User: How does an antibody grip a surface that mixes acidic, basic and greasy helical side chains with the exposed backbone of a strand? The target is a ferrous iron transporter FeoA-like domain-containing protein.

Target: MDLTSLQKGQQAKVKGIKEGCPYEIKQRLLDLGFVHGAAIRIQNISPLGDPIAYEIHRTLICLRKEDALYVGIEIKEGNKDDK

Starting antibody Fv: VH: EVQLVESGGGLVQPGGSLRLSCAASGFPFSDFPMNWVRQAPGKGLEWVGEIRSKANSYTTHYAESVKGRFTISRDDSKNSLYLQMNSLKTEDTAVYYCARIIRGYPGIRVIELRNTPWGQGTTVTVSS VL: DIVMTQTPLSLSVTPGQPASISCKSSQSLLSSDGRIFVNWVLQKPGQSPQRLIYELSNRFSGVPDRFSGSGSGTDFTLKISRVEAEDVGVYYCMQVSSPPTFGQGTKLEIK

Computed backbone of the complex, before any changes:
């Protein structure tokens, strides 16, 4: 599951950066705190639905869908099943 | 409260060594790159170097003026950043700040930067 | 290294009047996505540097709207629409496209 699956009101933790992410993009995401275990949530959605502003480590970072696809997540809230 | 507190400054002779420390609190220090910046008396700010997080393999980069003489390290278990300064020169005399500086990232827009503190600085004087 | 050159190096302003500080880079700072990674910081007397502007024109939270940044390729400007007594200090431009480098600073004083 990737960051584009997150909906407003859900909380998630970052699992890591997916394989296939270009090296420079991966380094930038990691420097911004997109590391394993980091809590992430949607802060704002633009009127056009892209880009989306995420809050991670009390920092607001705007990502386009093509970059958010590389961020693996585990959704914490709303998961009632045994996952 | 987010804080960075530098220590370890002092008077040292040319050719000497000194180790600076920076204690971080109030933010997830281990997840972010950290920087040293210095300010010579009556002069402007000069970036000294950076160390990246464990996720980026603790990679370091240095300004040309200090490369080979200064080493940046960190101990994430102690929320501490270090600057080992060797072969000190008179031009290394400065107030040394630790700081979190976020570099420009094409393709990634940062809307609001929080937890980007600067410390109060520690003074290093290199003189005969 | 990218050199950042500020003018003027010193500025005296009557309270309530505008101020303008120029910063020029030794090479274009236009990134591959069309953005410019120039920041502005303020160092008030006896204090550590504090953030003002990031990515050319964006104010940090809590920075008054009388501060504005603009520019293109190699020429960047910080403007203060109405200078107040609390604005005294040294202003630095800073590029963060590569290993960071700072301008020399512009000292703002109240006349």
């Amino acid at each position: 599951m990737d960051l584009t699956s997150l909906q407003k009101g859900q909380q998630a933790k970052v699992k890591g950066i997916k394989e296939g992410c270009p090296y420079e993009i991966k380094q930038r995401l990691l420097d911004l705190g997109f590391v394993h275990g980091a809590a992430i949530r949607i802060q704002n959605i633009s009127p056009l639905g892209d880009p989306i502003a995420y809050e991670i480590h009390r920092t607001l970072i705007c990502l386009r869908k093509e970059d958010a696809l590389y961020v693996g997540i585990e959704i914490k809230e709303g998961n009632k099943d045994d996952k | 409260e987010v804080q960075l507190v530098e220590s370890g400054g002092g008077l040292v002779q040319p050719g000497g060594s000194l180790r600076l420390s920076c204690a971080a609190s109030g933010f997830p220090f281990s997840d972010f790159p950290m920087n040293w910046v210095r300010q010579a008396p009556g002069k402007g700010l000069e970036w000294v170097g950076e160390i990246r997080s464990k996720a980026n393999s603790y990679t370091t980069h240095y300004a040309e003026s200090v490369k080979g003489r200064f080493t940046i390290s960190r101990d994430d278990s102690k929320n501490s950043l270090y600057l080992q300064m060797n072969s000190l020169k008179t031009e290394d005399t400065a107030v040394y700040y630790c700081a979190r500086i976020i570099r420009g990232y094409p393709g990634i827009r940062v809307i609001e930067l929080r937890n980007t503190p600067w410390g109060q600085g520690t003074t290093v004087t290199v003189s005969s | 290294d990218i050199v950042m050159t500020q003018t003027p190096l010193s500025l005296s302003v009557t309270p309530g009047q505008p101020a303008s500080i120029s910063c020029k880079s030794s090479q274009s700072l236009l990134s591959s996505d069309g953005r410019i990674f120039v920041n502005w910081v303020l160092q008030k007397p006896g204090q550590s540097p504090q953030r003002l502007i990031y990515e050319l024109s964006n104010r940090f939270s809590g920075v008054p709207d009388r501060f504005s940044g603009s520019g293109s390729g190699t020429d960047f400007t910080l403007k203060i629409s109405r200078v107040e007594a609390e604005d005294v200090g040294v202003y630095y431009c800073m590029q963060v496209s590569s290993p960071p480098t700072f301008g020399q600073g512009t000292k703002l004083e109240i006349k």

Reply: It has to cover the greasy parts while giving buried polar groups new partners. All structures and binding effects here are computed estimates that experiments would have to confirm. H: and L: mark the antibody's heavy and light chains, each numbered sequentially; target residues have no prefix.

User: H:Arg52 touches Gln27 and forms a salt bridge with Asp31, while H:Ala55 rests on Leu30. Is H:Arg52Asn + H:Ala55Lys likely to gain or lose affinity?

Reply: Likely to lose a great deal. No reliable pose emerges. Losing the salt bridge is a plausible cause, though the lysine may contribute. The start remains the reference, the best design so far.

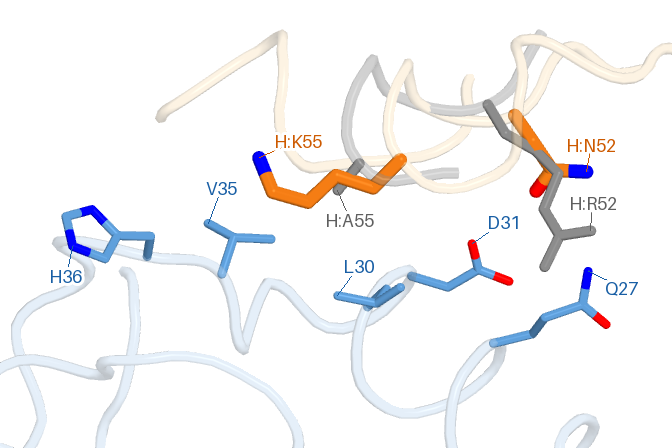
H:Arg52Asn + H:Ala55Lys near Gln27, Leu30 and Asp31, with old side chains gray, new ones orange and target residues blue. Dashes in these pictures mark polar contacts in a single prediction; some don't hold up in repeat predictions, and the text doesn't count them.

User: With H:Arg52Tyr alone replacing that CDR-H2 arginine, would the binder hold more firmly?

Reply: No, far less firmly, the prediction says, and its placement is uncertain. Tyrosine offers bulk without charge, which suggests Asp31 needs a positive partner.

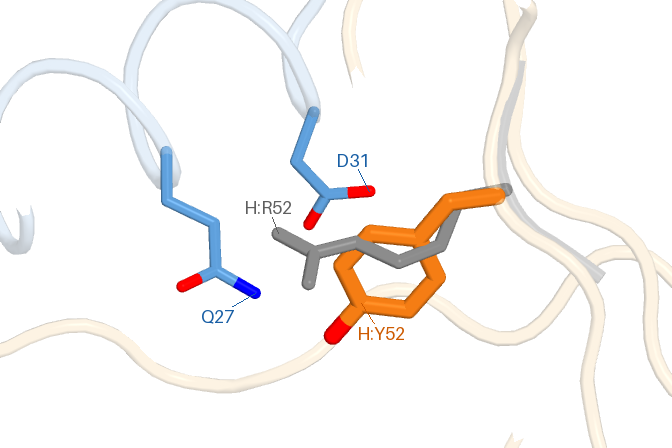
H:Arg52Tyr beside Gln27 and Asp31.

User: H:Phe32 touches His57, while H:Pro106 and H:Arg109 contact Arg28 and Cys62 respectively, each making a backbone hydrogen bond. Which way does binding move with H:Phe32His + H:Pro106Asp + H:Arg109Leu?

Reply: Steeply downward in the prediction, with no dependable structure to explain it. Removing proline might loosen CDR-H3, but no swap is isolated.

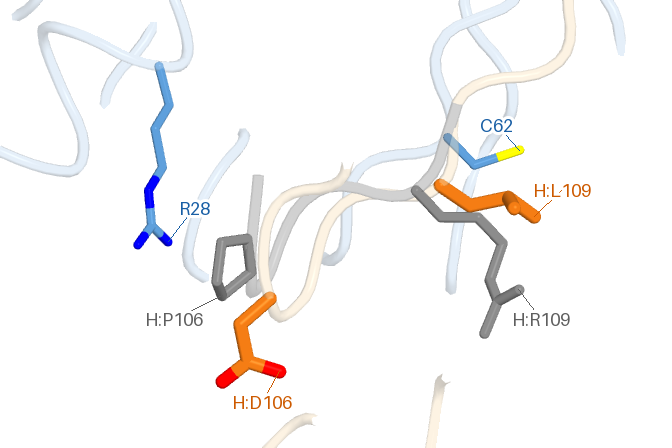
H:Pro106Asp + H:Arg109Leu with Arg28 and Cys62.

User: H:Pro33 and H:Arg52 both meet Asp31. Should H:Pro33His + H:Arg52Asn gain or lose affinity?

Reply: It is expected to lose heavily, and the pose is unresolved. Every design lacking H:Arg52 fares badly, pointing again to its salt bridge.

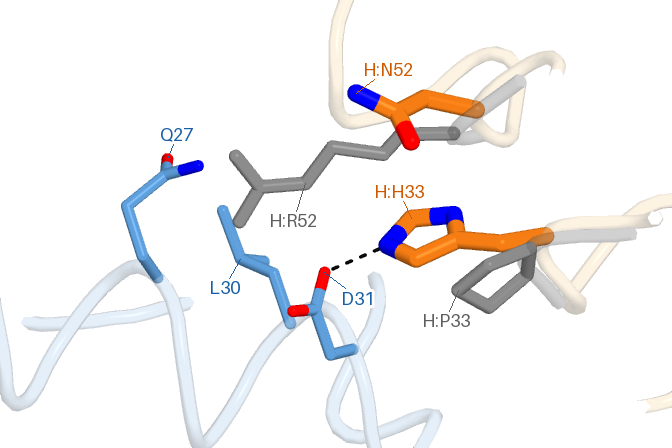
H:Pro33His + H:Arg52Asn near Gln27, Leu30 and Asp31.

User: H:Asn115 in CDR-H3 has no lasting target contact. Would H:Asn115Arg tighten the hold?

Reply: No, the modelled hold is about as firm as before. Arginine finds no steady partner either, and the swap is dropped.

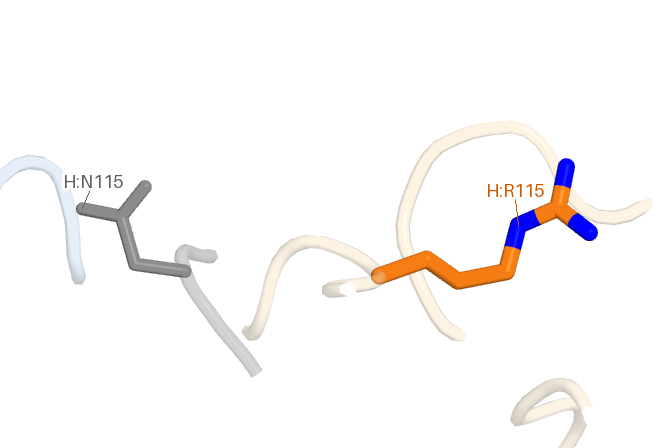
H:Asn115Arg, with the old binder overlaid on the new pose and no target residue close enough to draw.

User: In CDR-H1, H:Asp31 touches Val35 and hydrogen-bonds to His57. Where does binding go with H:Asp31Ser?

Reply: Upward, by prediction, making this the reference. Serine only brushes those residues and the target's Leu30, Asp31 and Gly33. Removing negative charge near the target's aspartate may outweigh the lost hydrogen bond.

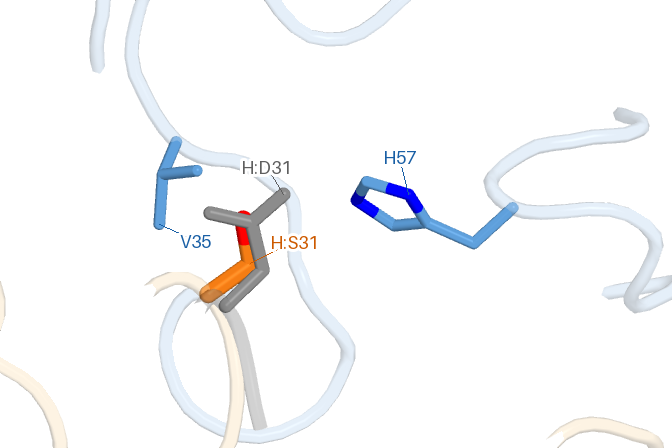
H:Asp31Ser beside Val35 and His57.

User: H:Gly107 grazes Arg64 and Asp67, and L:Pro99 in CDR-L3 makes no stable contact. Is affinity likely to rise or fall with H:Gly107Arg + L:Pro99Trp?

Reply: Likely to rise, and both swaps join the reference. The arginine lies against Ile25 and forms salt bridges with Glu66 and Asp67. Nearby, H:Val110 gains contact with Ile61, while H:Pro106 stops packing against Arg28. The tryptophan has no steady target partner, so the new reach at H:107 probably matters more, though it is not tested alone.

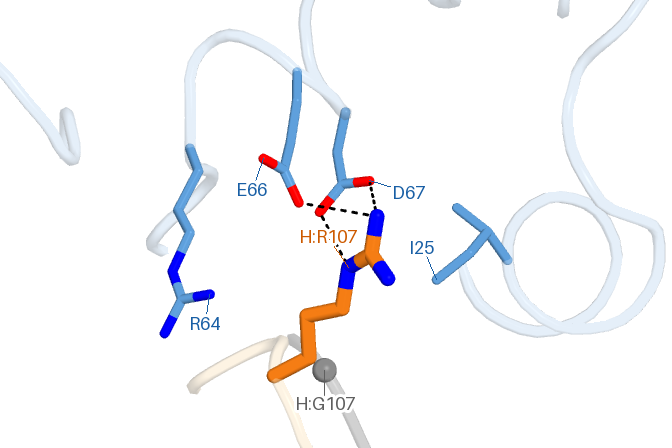
H:Gly107Arg among Ile25, Arg64, Glu66 and Asp67.

User: H:Ile102 skims Arg28, and H:Arg109 pairs backbones with Cys62. Would H:Ile102Leu + H:Arg109Met grip more firmly?

Reply: No, the computed grip is similar, so the reference stands. Leucine skims Leu32, and neighbouring residues pick up contacts with Arg28 and Asp31. Methionine keeps the Cys62 pairing, presumably because a backbone bond needs no arginine side chain.

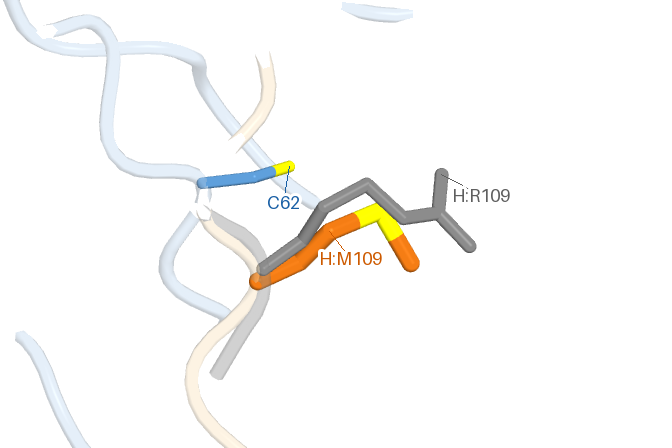
H:Arg109Met beside Cys62.

User: H:Asn56 hydrogen-bonds to Gln27 and Asp31 and touches Leu30. H:Ile102 skims Arg28, and H:Tyr105 covers Glu24, Ile25 and Arg28. Which direction does binding take with H:Asn56Asp + H:Ile102Val + H:Tyr105Gly?

Reply: Predicted binding moves upward, and all three enter the reference. Aspartate keeps Leu30 and a bond to Gln27, while valine and glycine scarcely reach the target. H:Ala55 shifts from Leu30 to Val35, H:Phe32 gains Gly33, H:Val110 leaves Ile61, and H:Glu50 nears the like-charged Asp31. These mixed changes do not explain the gain.

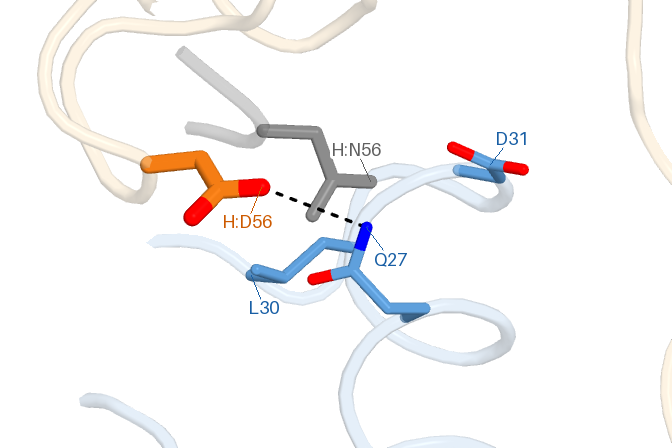
H:Asn56Asp with Gln27, Leu30 and Asp31.

User: H:Gly105 grazes Arg28, H:Arg107 engages Ile25, Glu66 and Asp67, and H:Arg114 sits against the like-charged Arg58. Does H:Gly105Phe + H:Arg107Gly + H:Arg114Glu stand to gain or lose affinity?

Reply: A large loss is predicted. Phenylalanine covers Glu24, Ile25 and Arg28, and glutamate forms a salt bridge with Arg58, but glycine abandons the arginine's contacts. Hydrogen bonds to Gln27 and Asp31 also vanish. Emptying H:107 or restoring bulk at H:105 may outweigh the new charge pair.

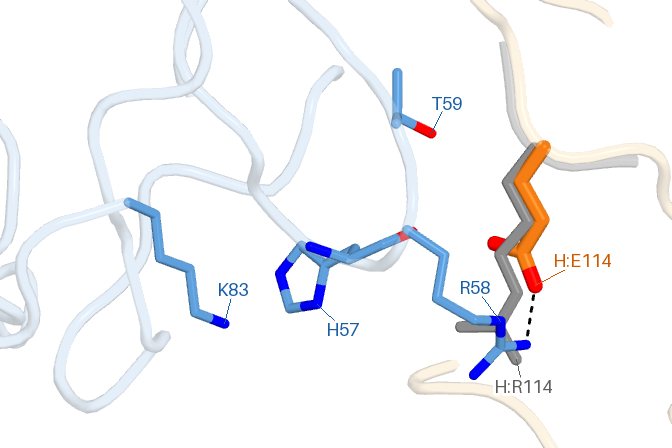
H:Arg114Glu near His57, Arg58 and Thr59.

User: The H:Arg103 backbone bonds to Arg28, and H:Val110 touches Leu32. Would H:Arg103Trp + H:Val110Trp hold on more tightly?

Reply: No, much less tightly, as modelled. The tryptophans meet the same partners, but H:Ile111 loses its packing against Leu60 and Cys62, and H:Glu112 its backbone bond to Leu60. The added bulk may pry the loop from the strand.

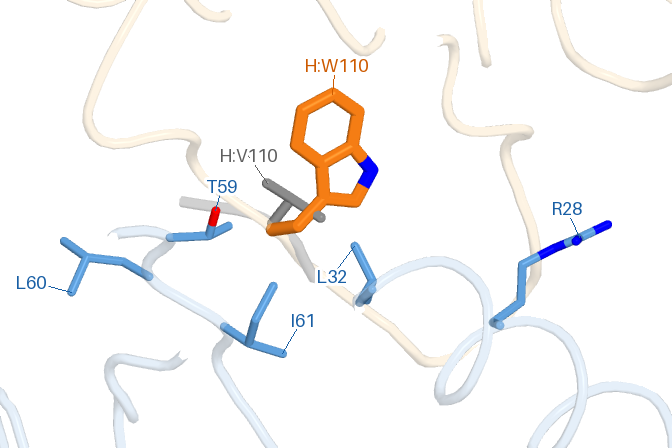
H:Val110Trp near Leu32, Leu60 and Ile61.

User: H:Ile108 nestles against Arg28, Leu29 and Leu63, while H:Leu113 brushes Thr59 and L:Phe37 brushes Arg28. How does binding move with H:Ile108Leu + H:Leu113Asn + L:Phe37Tyr?

Reply: Sharply downward, by prediction. The new leucine additionally reaches Leu32, Ile61 and Asp67, and the other two remain peripheral. H:Gly105 gains a bond to Arg28, but H:Arg100 and H:Arg114 lose theirs to Asp31 and Thr59. Altered branching might shift the loop, though the cause is unclear.

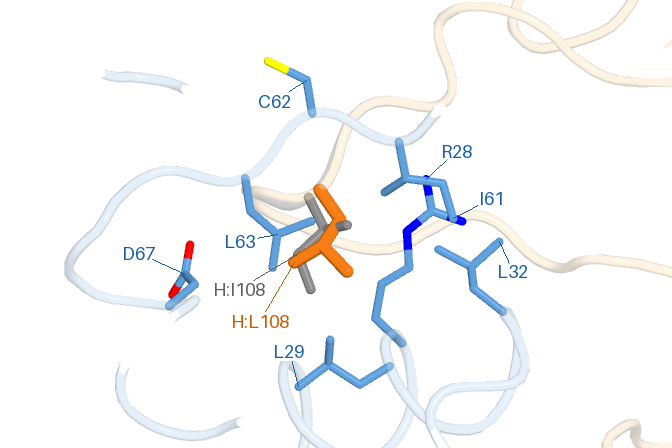
H:Ile108Leu among Arg28, Leu29, Leu32, Ile61 and Leu63.

User: At that glancing CDR-L1 contact with Arg28, is L:Phe37Trp likely to gain or lose affinity?

Reply: Likely neither; predicted affinity holds, and the reference stays. Tryptophan settles against Arg28, but the salt bridge from L:Glu55 to that arginine disappears, perhaps cancelling the benefit.

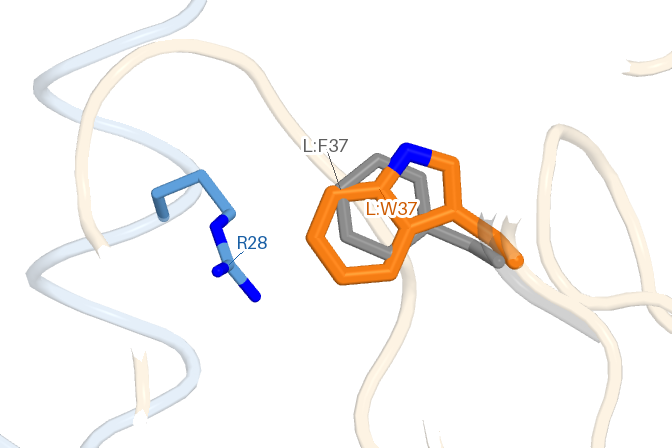
L:Phe37Trp beside Arg28.

User: H:Arg107 touches Ile25 and pairs with Glu66 and Asp67. Would H:Arg107His give a firmer hold?

Reply: No, about the same hold is expected, so arginine stays. Histidine touches Ile25 and hydrogen-bonds to Asp67, suggesting that filling this spot with a polar partner matters more than the salt bridges.

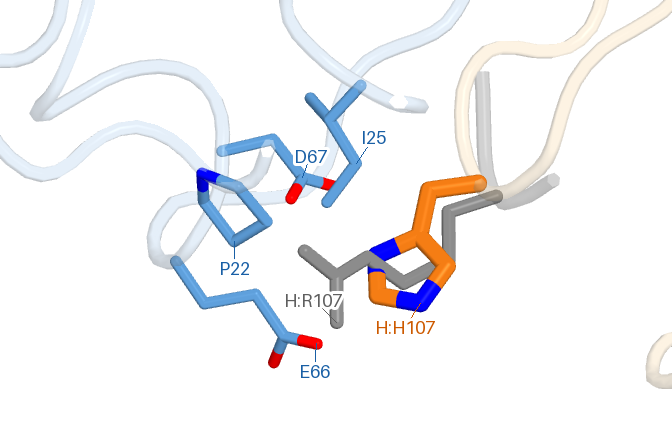
H:Arg107His with Pro22, Ile25, Glu66 and Asp67.

User: H:Pro28 rests on His57, and H:Asp56 meets Gln27 and Leu30. H:Ile111 lies against Leu60 and Cys62, pairing backbones with Leu60. Where does H:Pro28Leu + H:Asp56Asn + H:Ile111Pro take binding?

Reply: Far downward in the prediction. Leucine hardly reaches His57, and asparagine regains its Asp31 bond as H:Arg100 loses its own. Proline keeps the packing but lacks the amide hydrogen to donate to Leu60, a plausible cause that the accompanying swaps leave unproven.

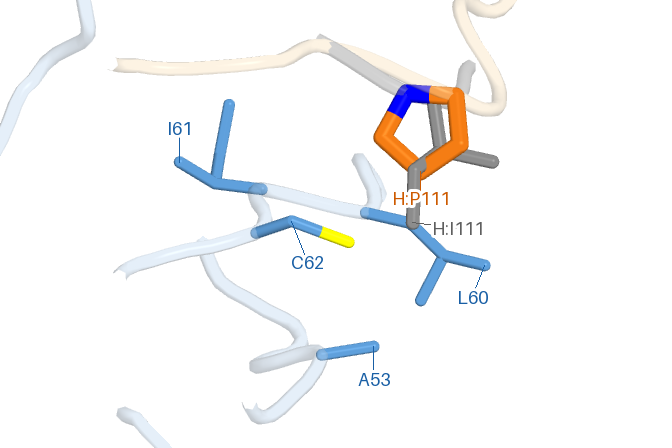
H:Ile111Pro near Ala53, Leu60, Ile61 and Cys62.

User: Which design is best overall, and what does this target want?

Reply: The best carries H:Asp31Ser + H:Asn56Asp + H:Ile102Val + H:Tyr105Gly + H:Gly107Arg + L:Pro99Trp. It is predicted to bind far better than the start, with a confidently modelled interface.

Final sequence: VH: EVQLVESGGGLVQPGGSLRLSCAASGFPFSSFPMNWVRQAPGKGLEWVGEIRSKADSYTTHYAESVKGRFTISRDDSKNSLYLQMNSLKTEDTAVYYCARIVRGGPRIRVIELRNTPWGQGTTVTVSS VL: DIVMTQTPLSLSVTPGQPASISCKSSQSLLSSDGRIFVNWVLQKPGQSPQRLIYELSNRFSGVPDRFSGSGSGTDFTLKISRVEAEDVGVYYCMQVSSWPTFGQGTKLEIK

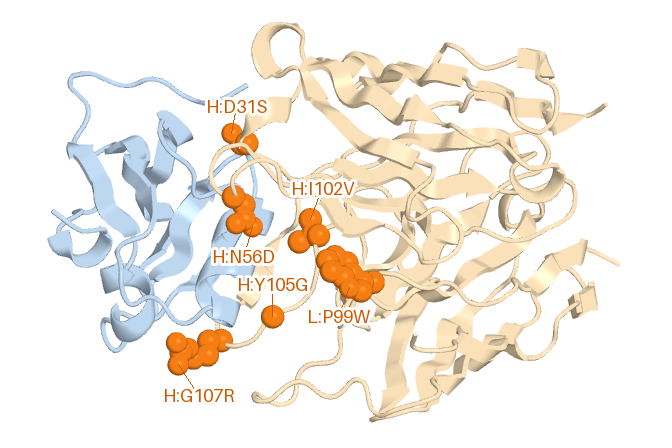
The final complex, with the target pale blue, the binder pale orange and changed side chains as orange spheres.

The predictions favor a CDR-H3 that pairs with the target's strand, joining the backbone of H:109 to Cys62 and those of H:111 and H:112 to Leu60. Modest branched side chains at H:108, H:110 and H:111 cover Leu29, Leu63, Leu32 and Leu60. Around this core, they favor arginine at H:52 for Asp31, arginine or histidine at H:107 for Ile25 and Asp67, and neutral serine over aspartate at H:31. L:Glu55 supplies an acidic partner for Arg28.

They argue against replacing H:Arg52 and, less certainly because the swaps come in groups, against proline at H:111, tryptophans at H:103 and H:110, and glycine at H:107. Extra contacts seem to help little when existing hydrogen bonds are lost.